The surface this nanobody covered was mostly β-sheet, a stretch of strands mixing hydrophobic and charged side chains, with loops at its edges. It belongs to a UvrD-like helicase C-terminal domain-containing protein from Paenibacillus.

The target sequence: MALESPNEFIVLDTFFVQGRGFVFCTTLPEEYEGKISVYNELVFDNHEKYTVIAIERARSSIGLSRNIGILIRGDLKQDKSFYYKKKFKII

The starting nanobody: QVQLQESGGGLVQPGGSLRLSCAASGSISNVHNVGWYRQTPGNQRELVATIVLIDFIIYADSLKGRFTISRENAENTVYLQMNSLKPEDTAIYYCKYVLESSGGELYDYWGQGTQVTVSS

In silico complex, binder last:
């Protein structure tokens, strides 16, 4: 039976990118083996939800960085600073 | 407690290049992100490029491919290489450092800004 990937993430930073929208930055946990795809949803502990519209990762000669940016659809419901260290799940 | 010194702005013709520099001094530790923003009259500052968590770089969509952000390791200096400049890039460019305190709070430090003017 395959191990279930950890599905909790922490917002480490949030940016508004002109022409694209809001990006949540996070680090994939060491044990994370899942895949994040367009149209997955981020679900925060306060029940806020955001739809993924793009995922970006840095690349290197030995693999992809575990630091990623998740571009979401629409506007944030709170100020950007609210999200620092807030936990979310991806479904 | 952090001082930022921007340089490299000026007047340039369309299609030209400029390299902006931002040197940071003072108590520089726990850099959370560092980047460049720009502002035109009557508008809010907008992100141009940032380096987040060491190696993740975000660019504004319309600028991708023309601008490159980089950082010198031991010098606490961040650069913005600006190529193929257009009149629409005319703005005041600000560098920003975000540092994390020992208590886990984020603090923003802004430079004074440097004017970039792209005009024929």
């Amino acid at each position: 039976m395959a191990l279930e990937s950890p599905n909790e993430f922490i917002v480490l930073d949030t940016f508004f990118v002109q022409g694209r929208g809001f990006v949540f930055c996070t680090t994939l946990p060491e044990e994370y083996e899942g895949k994040i795809s367009v149209y997955n949803e981020l679900v925060f502990d306060n029940h806020e939800k955001y739809t993924v519209i793009a995922i970006e990762r840095a690349r290197s000669s030995i693999g992809l960085s575990r630091n990623i940016g998740i571009l979401i659809r629409g506007d944030l419901k709170q100020d950007k600073s609210f999200y620092y260290k807030k936990k979310f799940k991806i479904i | 407690q952090v001082q930022l010194q921007e340089s490299g702005g000026g007047l340039v013709q369309p299609g030209g290049s400029l390299r902006l520099s931002c040197a940071a001094s003072g108590s520089i530790s726990n850099v959370h992100n560092v980047g460049w923003y720009r502002q035109t009259p009557g508008n809010q500052r907008e992100l141009v490029a940032t380096i987040v968590l060491i190696d993740f770089i975000i660019y504004a969509d319309s600028l991708k491919g023309r601008f490159t952000i980089s950082r010198e390791n031991a010098e606490n200096t961040v650069y913005l290489q600006m190529n193929s400049l257009k009149p629409e890039d005319t703005a005041i460019y600000y560098c920003k450092y975000v540092l994390e305190s020992s208590g886990g709070e984020l603090y923003d430090y802004w430079g004074q800004g440097t004017q970039v003017t792209v005009s024929s």

Residues are numbered sequentially along each chain, not by an antibody scheme. Nothing was measured: the structures were predicted, and every effect on binding was judged from how a model rated the interface. Each design was compared with the template, the best sequence up to that point.

## Design 1: H32N and I58F

We began with two replacements. In CDR1, His32 hydrogen-bonded to the backbone of target Leu12 and lay against Tyr84, while in CDR2, Ile58 rested on target Phe15. Predicted affinity fell. No reliable pose emerged, so either the loss of the histidine or the added bulk at 58 could have been responsible.

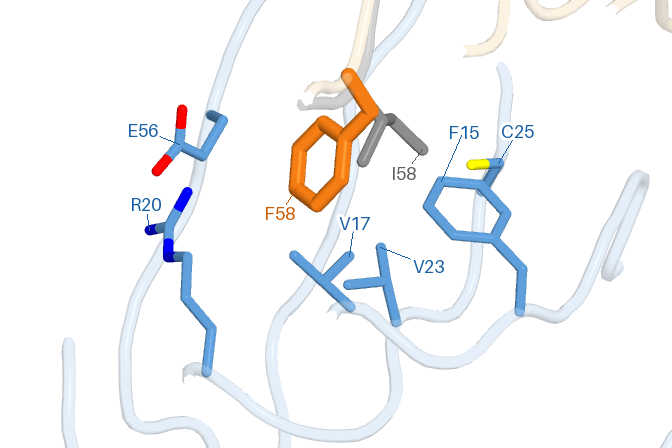
I58F near target Phe15, Val17 and Val23, with the old side chain gray, the new one orange and target residues blue. In every panel, a dashed line is a polar contact in that particular model; the text follows the consensus of the predictions, so the two can differ.

## Design 2: V52L and Y59L

Both positions were in CDR2. Val52 sat against target Phe15 and Cys25, whereas Tyr59 only grazed Val17. The pair was predicted to diminish binding sharply, and the model could not place the nanobody with confidence. Leucine may have been too long for position 52, though that replacement was not tested alone.

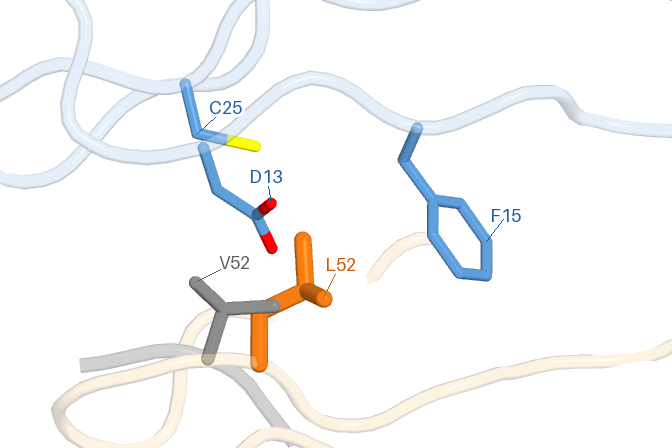
V52L beside target Asp13, Phe15 and Cys25.

## Design 3: L106E

Leu106, in CDR3, leaned on the ring of target Tyr84. Glutamate there was computed to be strongly unfavorable. There was no dependable structure to inspect, but a carboxylate would plausibly be a poor substitute for a hydrocarbon against an aromatic ring.

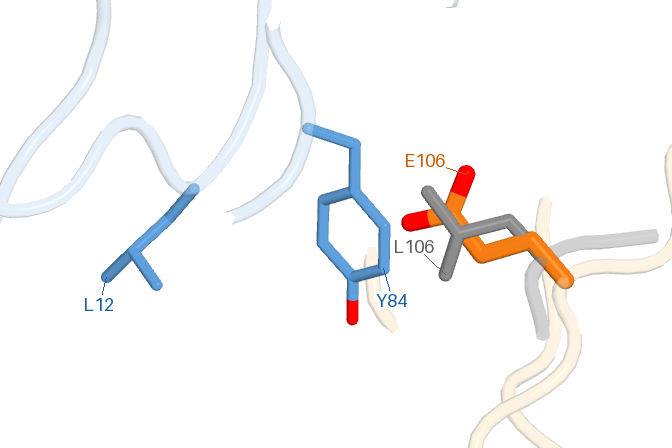
L106E laid onto the template's pose, with target Leu12 and Tyr84.

## Design 4: F56S

The binder's Phe56 reached from CDR2 across target Cys25, Glu56, Arg57, Ile68 and Gly69. With serine, predicted affinity fell steeply and the pose became uncertain. Such a small, polar side chain probably left that patch uncovered.

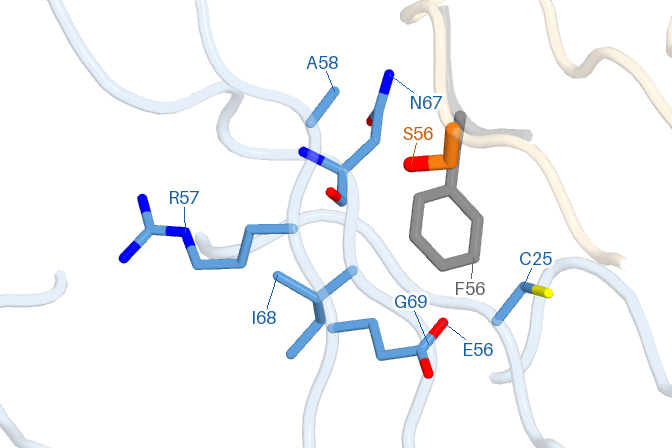
F56S laid onto the template's pose, among target Cys25, Glu56, Arg57 and Ile68.

## Design 5: Y59D

This time Tyr59, with its glancing contact on target Val17, was replaced alone. Aspartate was predicted to diminish binding, and gave no trustworthy pose. So slight a contact does not explain the result.

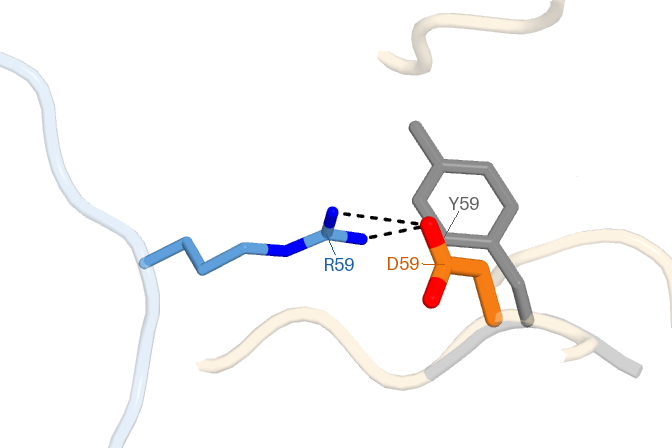
Y59D in the binder, shown with target Arg59.

## Design 6: I58L and S101T

Ile58 lay on target Phe15, and Ser101, in CDR3, had no consistent partner on the target. Predicted affinity rose, and this design became the template, with both replacements carried forward.

Leu58 kept Phe15 and also reached target Val17 and Val23, while Thr101 still made no lasting contact. Moving the branch one carbon outward may have let position 58 fit this hydrophobic cluster better, although the pairing left the credit unassigned.

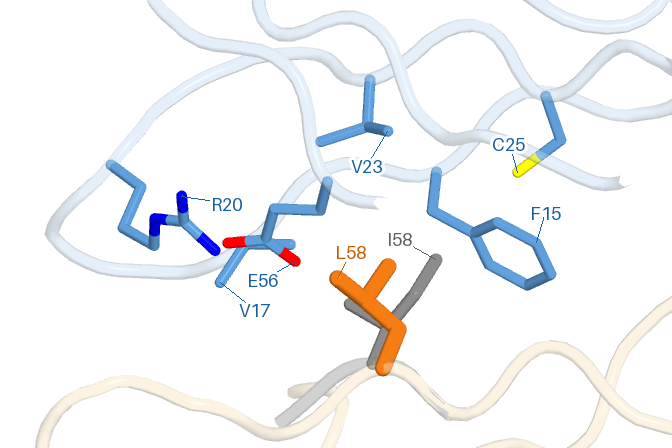
I58L among target Phe15, Val17 and Val23.

## Design 7: V52I and D55R

In the new template, Val52 touched target Asp13, Phe15 and Cys25, and its CDR2 neighbor Asp55 hydrogen-bonded to target Ser65 and Asn67. The combination was computed to be highly unfavorable, with no well-defined complex. A long, positive arginine was unlikely to reproduce the aspartate's bonds, and isoleucine may also have crowded position 52.

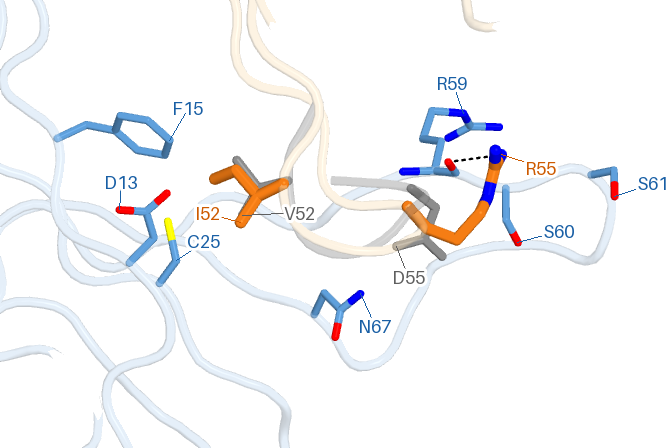
D55R and V52I, with target Asp13, Phe15, Cys25, Arg59 and Asn67.

## Design 8: L53Y

Leu53, also in CDR2, nestled against target Leu12 and Asn67, and its backbone hydrogen-bonded to that asparagine. Tyrosine was predicted to diminish binding greatly. The model settled on no clear pose; perhaps the ring could not fit without pulling the backbone bond apart.

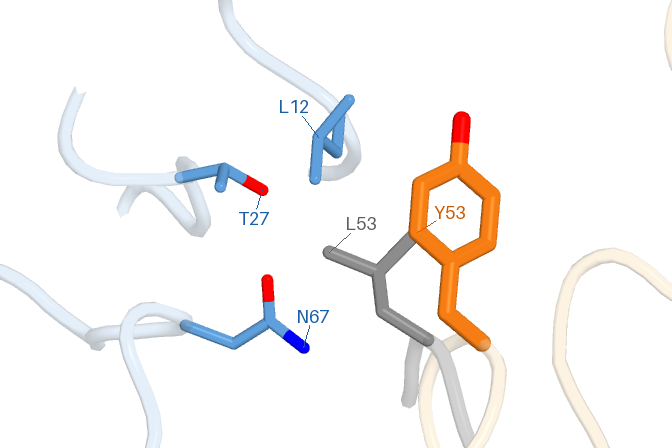
L53Y near target Leu12, Thr27 and Asn67.

## Design 9: E100L

From CDR3, Glu100 made a hydrogen bond to target Tyr84 and a salt bridge to Lys85. Predicted affinity fell a long way, and the docking was no longer reliable. Leucine can make neither interaction, which suggested that this edge of the site needed a polar partner.

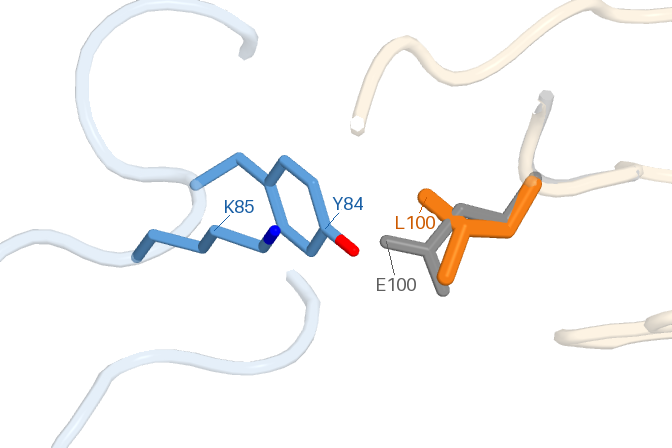
E100L laid onto the template's pose, beside target Tyr84 and Lys85.

## Design 10: E100F and L106K

Here both CDR3 contacts were replaced: Glu100, bonded to target Tyr84 and Lys85, and Leu106, resting on Tyr84. The result was computed to be very unfavorable, without a convincing pose. Either could have sufficed, since phenylalanine gave up the polar bonds and lysine brought a positive charge into the neighborhood of target Lys85.

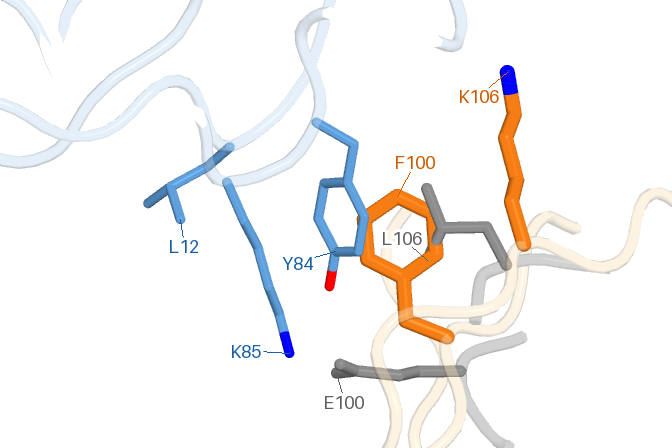
E100F and L106K laid onto the template's pose, with target Leu12, Tyr84 and Lys85.

## Design 11: L58Y

Leu58 was seated among target Phe15, Val17 and Val23. Tyrosine brought a large fall in predicted affinity and left the binding mode unresolved. The likely problem was a rigid ring and a hydroxyl in a space suited to an aliphatic chain, consistent with the earlier design containing Phe58.

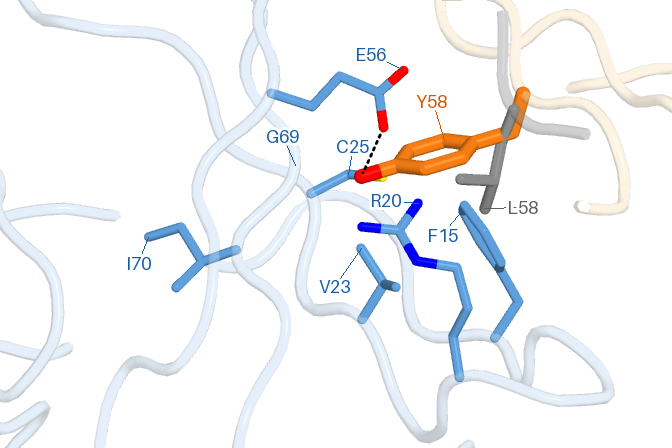
L58Y near target Phe15, Arg20, Val23 and Glu56.

## Design 12: V52L and Y59W

Val52 lay against target Asp13, Phe15 and Cys25, and Tyr59 just brushed Val17. These replacements were predicted to diminish binding severely, and no pose could be trusted. Every design that enlarged Val52 had fared badly, hinting at a tight space, but each had carried another replacement, and position 59 had proved sensitive by itself.

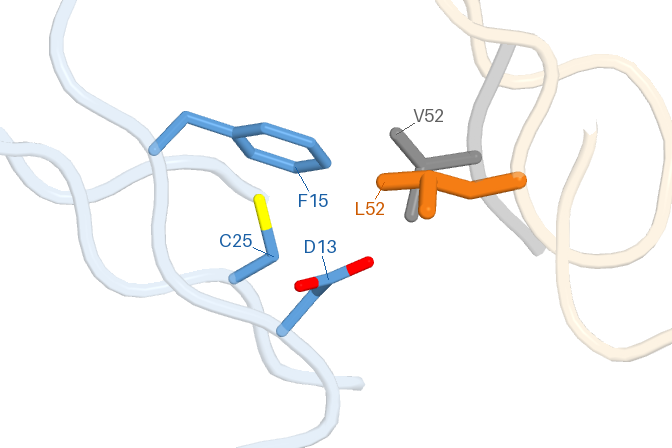
V52L with target Asp13, Phe15 and Cys25.

## Design 13: F56L

The ring of binder Phe56 now spanned target Cys25, Glu56, Arg57, Ala58, Asn67, Ile68 and Gly69. Leucine was predicted to boost binding substantially, and it entered the template.

Leu56 covered less, touching target Cys25, Glu56 and Ile68. Its neighbors, however, gained: Leu53 reached target Cys25 and Thr26, and Asp55 met target Ala58, although His32 lost its contact with Tyr84. A smaller side chain may have let CDR2 settle closer, while still providing the hydrophobic cover that serine had lacked.

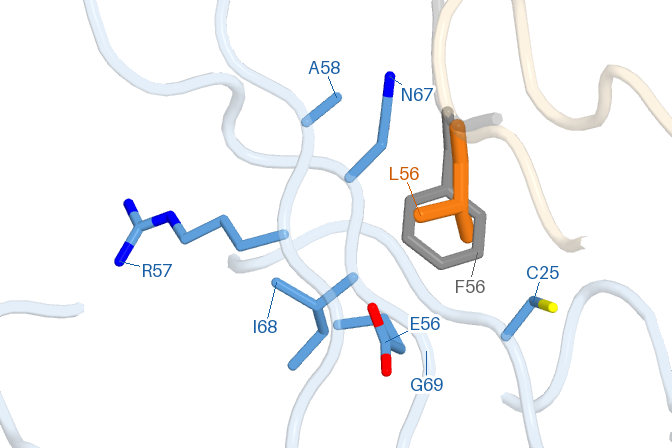
F56L among target Cys25, Glu56, Ala58 and Ile68.

## Design 14: L58S and L106Q

In this template, Leu58 contacted target Phe15, Val23 and Glu56, and Leu106 remained on Tyr84. Predicted affinity fell heavily, with no secure placement of the binder. Both replacements made a hydrophobic contact polar, so both were plausible causes.

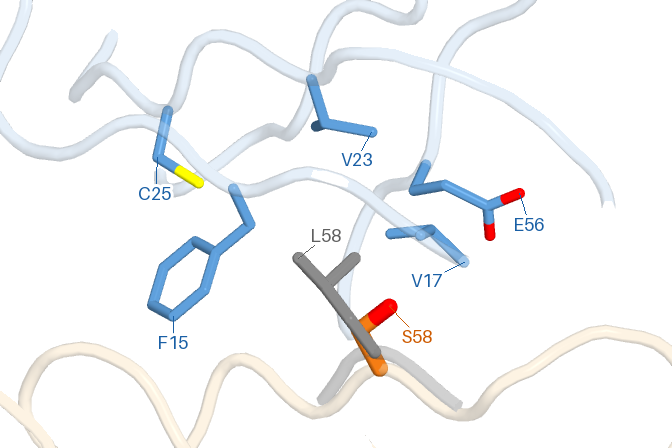
L58S laid onto the template's pose, near target Phe15, Val23 and Glu56.

## Design 15: T50F and L53V

Thr50, in CDR2, touched target Phe15. Leu53 lay against target Leu12, Cys25, Thr26 and Asn67, keeping its backbone bond to the last. This pair was computed to be deeply unfavorable, and the pose was in doubt. Phenylalanine may have collided with Phe15, or valine may have fallen short of leucine's partners.

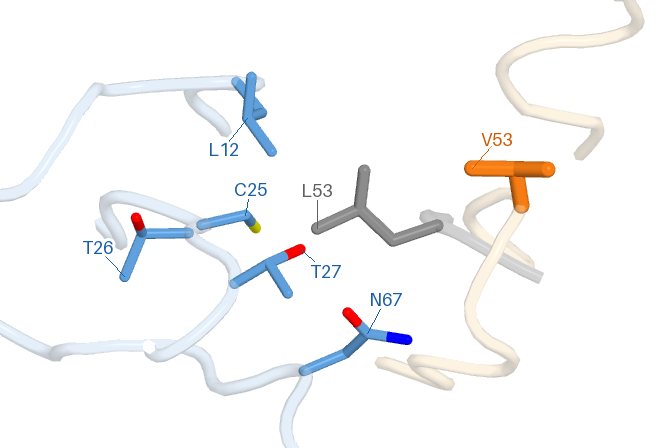
L53V laid onto the template's pose, with target Leu12, Cys25, Thr26 and Asn67.

## Design 16: L53S and L56I

These leucines shared target Cys25, with Leu53 also on Leu12, Thr26 and Asn67, and Leu56 on target Glu56 and Ile68. Replacing them was predicted to diminish binding drastically, and no credible complex resulted. Serine would have removed much of the packing at 53, so isoleucine at 56 could not be judged separately.

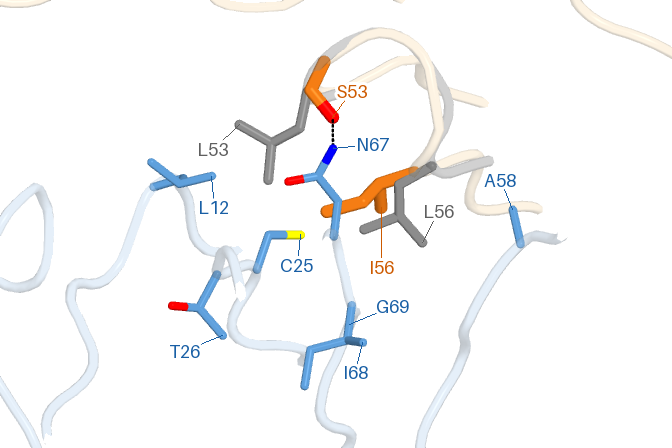
L56I and L53S near target Leu12, Cys25, Asn67 and Ile68.

## Design 17: N33R and Y107I

Asn33, in CDR1, hydrogen-bonded to target Asp13 and touched Phe15. Tyr107, in CDR3, had no regular contact with the target. Predicted affinity rose, and both replacements joined the template.

Arg33 formed a salt bridge with Asp13 while staying on Phe15, and Ile107 found no steady partner. Elsewhere, His32 gained packing on target Asp13 and framework Leu47 on Val17, while Leu53 lost Thr26. The new charge pair seemed the likeliest explanation.

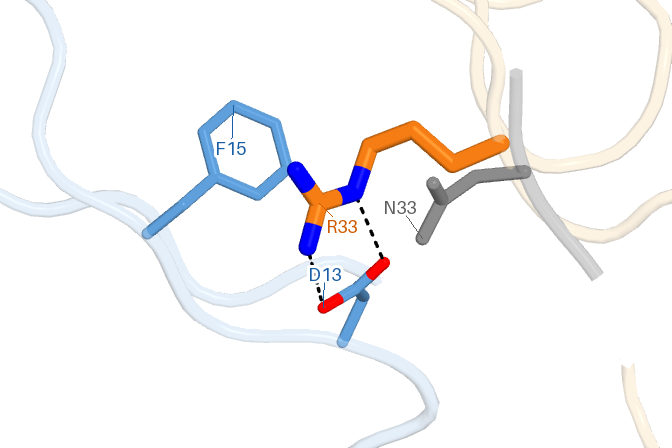
N33R beside target Asp13 and Phe15.

## Design 18: R33N

This replacement restored asparagine in place of Arg33, which was paired with target Asp13 and lay on Phe15, while leaving Ile107 alone. The reversal was computed to be unfavorable, so arginine stayed.

Asn33 kept Phe15 but offered Asp13 only a hydrogen bond. Leu47 lost target Val17, and Leu53 regained Thr26. This isolated a predicted benefit from arginine, probably because its tip complements the aspartate's charge while it still packs on the neighboring ring.

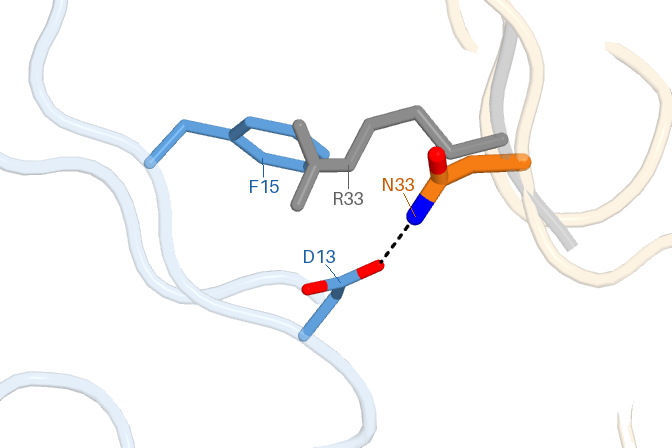
R33N beside target Asp13 and Phe15.

## What the predictions favored

The best design overall was design 17, carrying N33R, F56L, I58L, S101T and Y107I. Its interface was modelled with confidence, and its predicted binding was far better than at the start.

Its sequence: QVQLQESGGGLVQPGGSLRLSCAASGSISNVHRVGWYRQTPGNQRELVATIVLIDLILYADSLKGRFTISRENAENTVYLQMNSLKPEDTAIYYCKYVLETSGGELIDYWGQGTQVTVSS

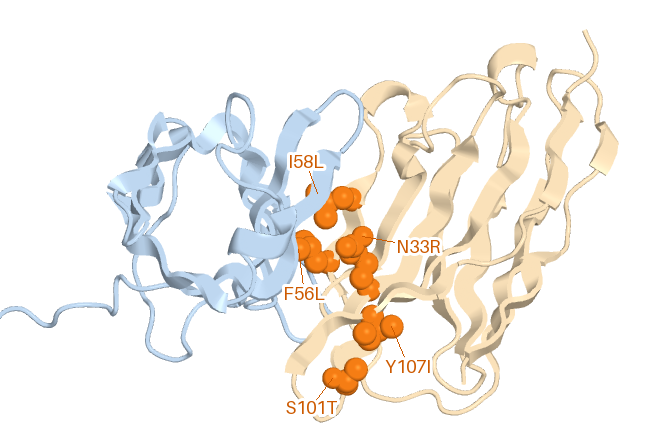
The whole final complex, with the target pale blue, the binder pale orange and the side chains that differ from the start as orange spheres.

At the center, the predictions favored modestly sized side chains over the target's hydrophobic strands. Binder Leu47, Thr50, Val52 and Leu58 gathered around target Phe15, while Val52, Leu53 and Leu56 covered Cys25. Leucine was the preferred residue among those tried at 53, 56 and 58.

Around that core, they favored matched polar partners: arginine at 33 for target Asp13, and glutamate at 100 for Tyr84, with Leu106 against the same ring. The best design also kept His32 bonded to the backbone of target Leu12 and Asp55 bonded to Ser65 and Asn67, while framework Asp61 made a backbone hydrogen bond with target Gln18.

The things to avoid, by these predictions, were aromatic rings at 53, 56 and 58, serine at 56, aspartate at 59, leucine at 100 and glutamate at 106. Enlarging 50 or 52 and reversing the charge at 55 also looked risky, though those were only tried alongside other replacements.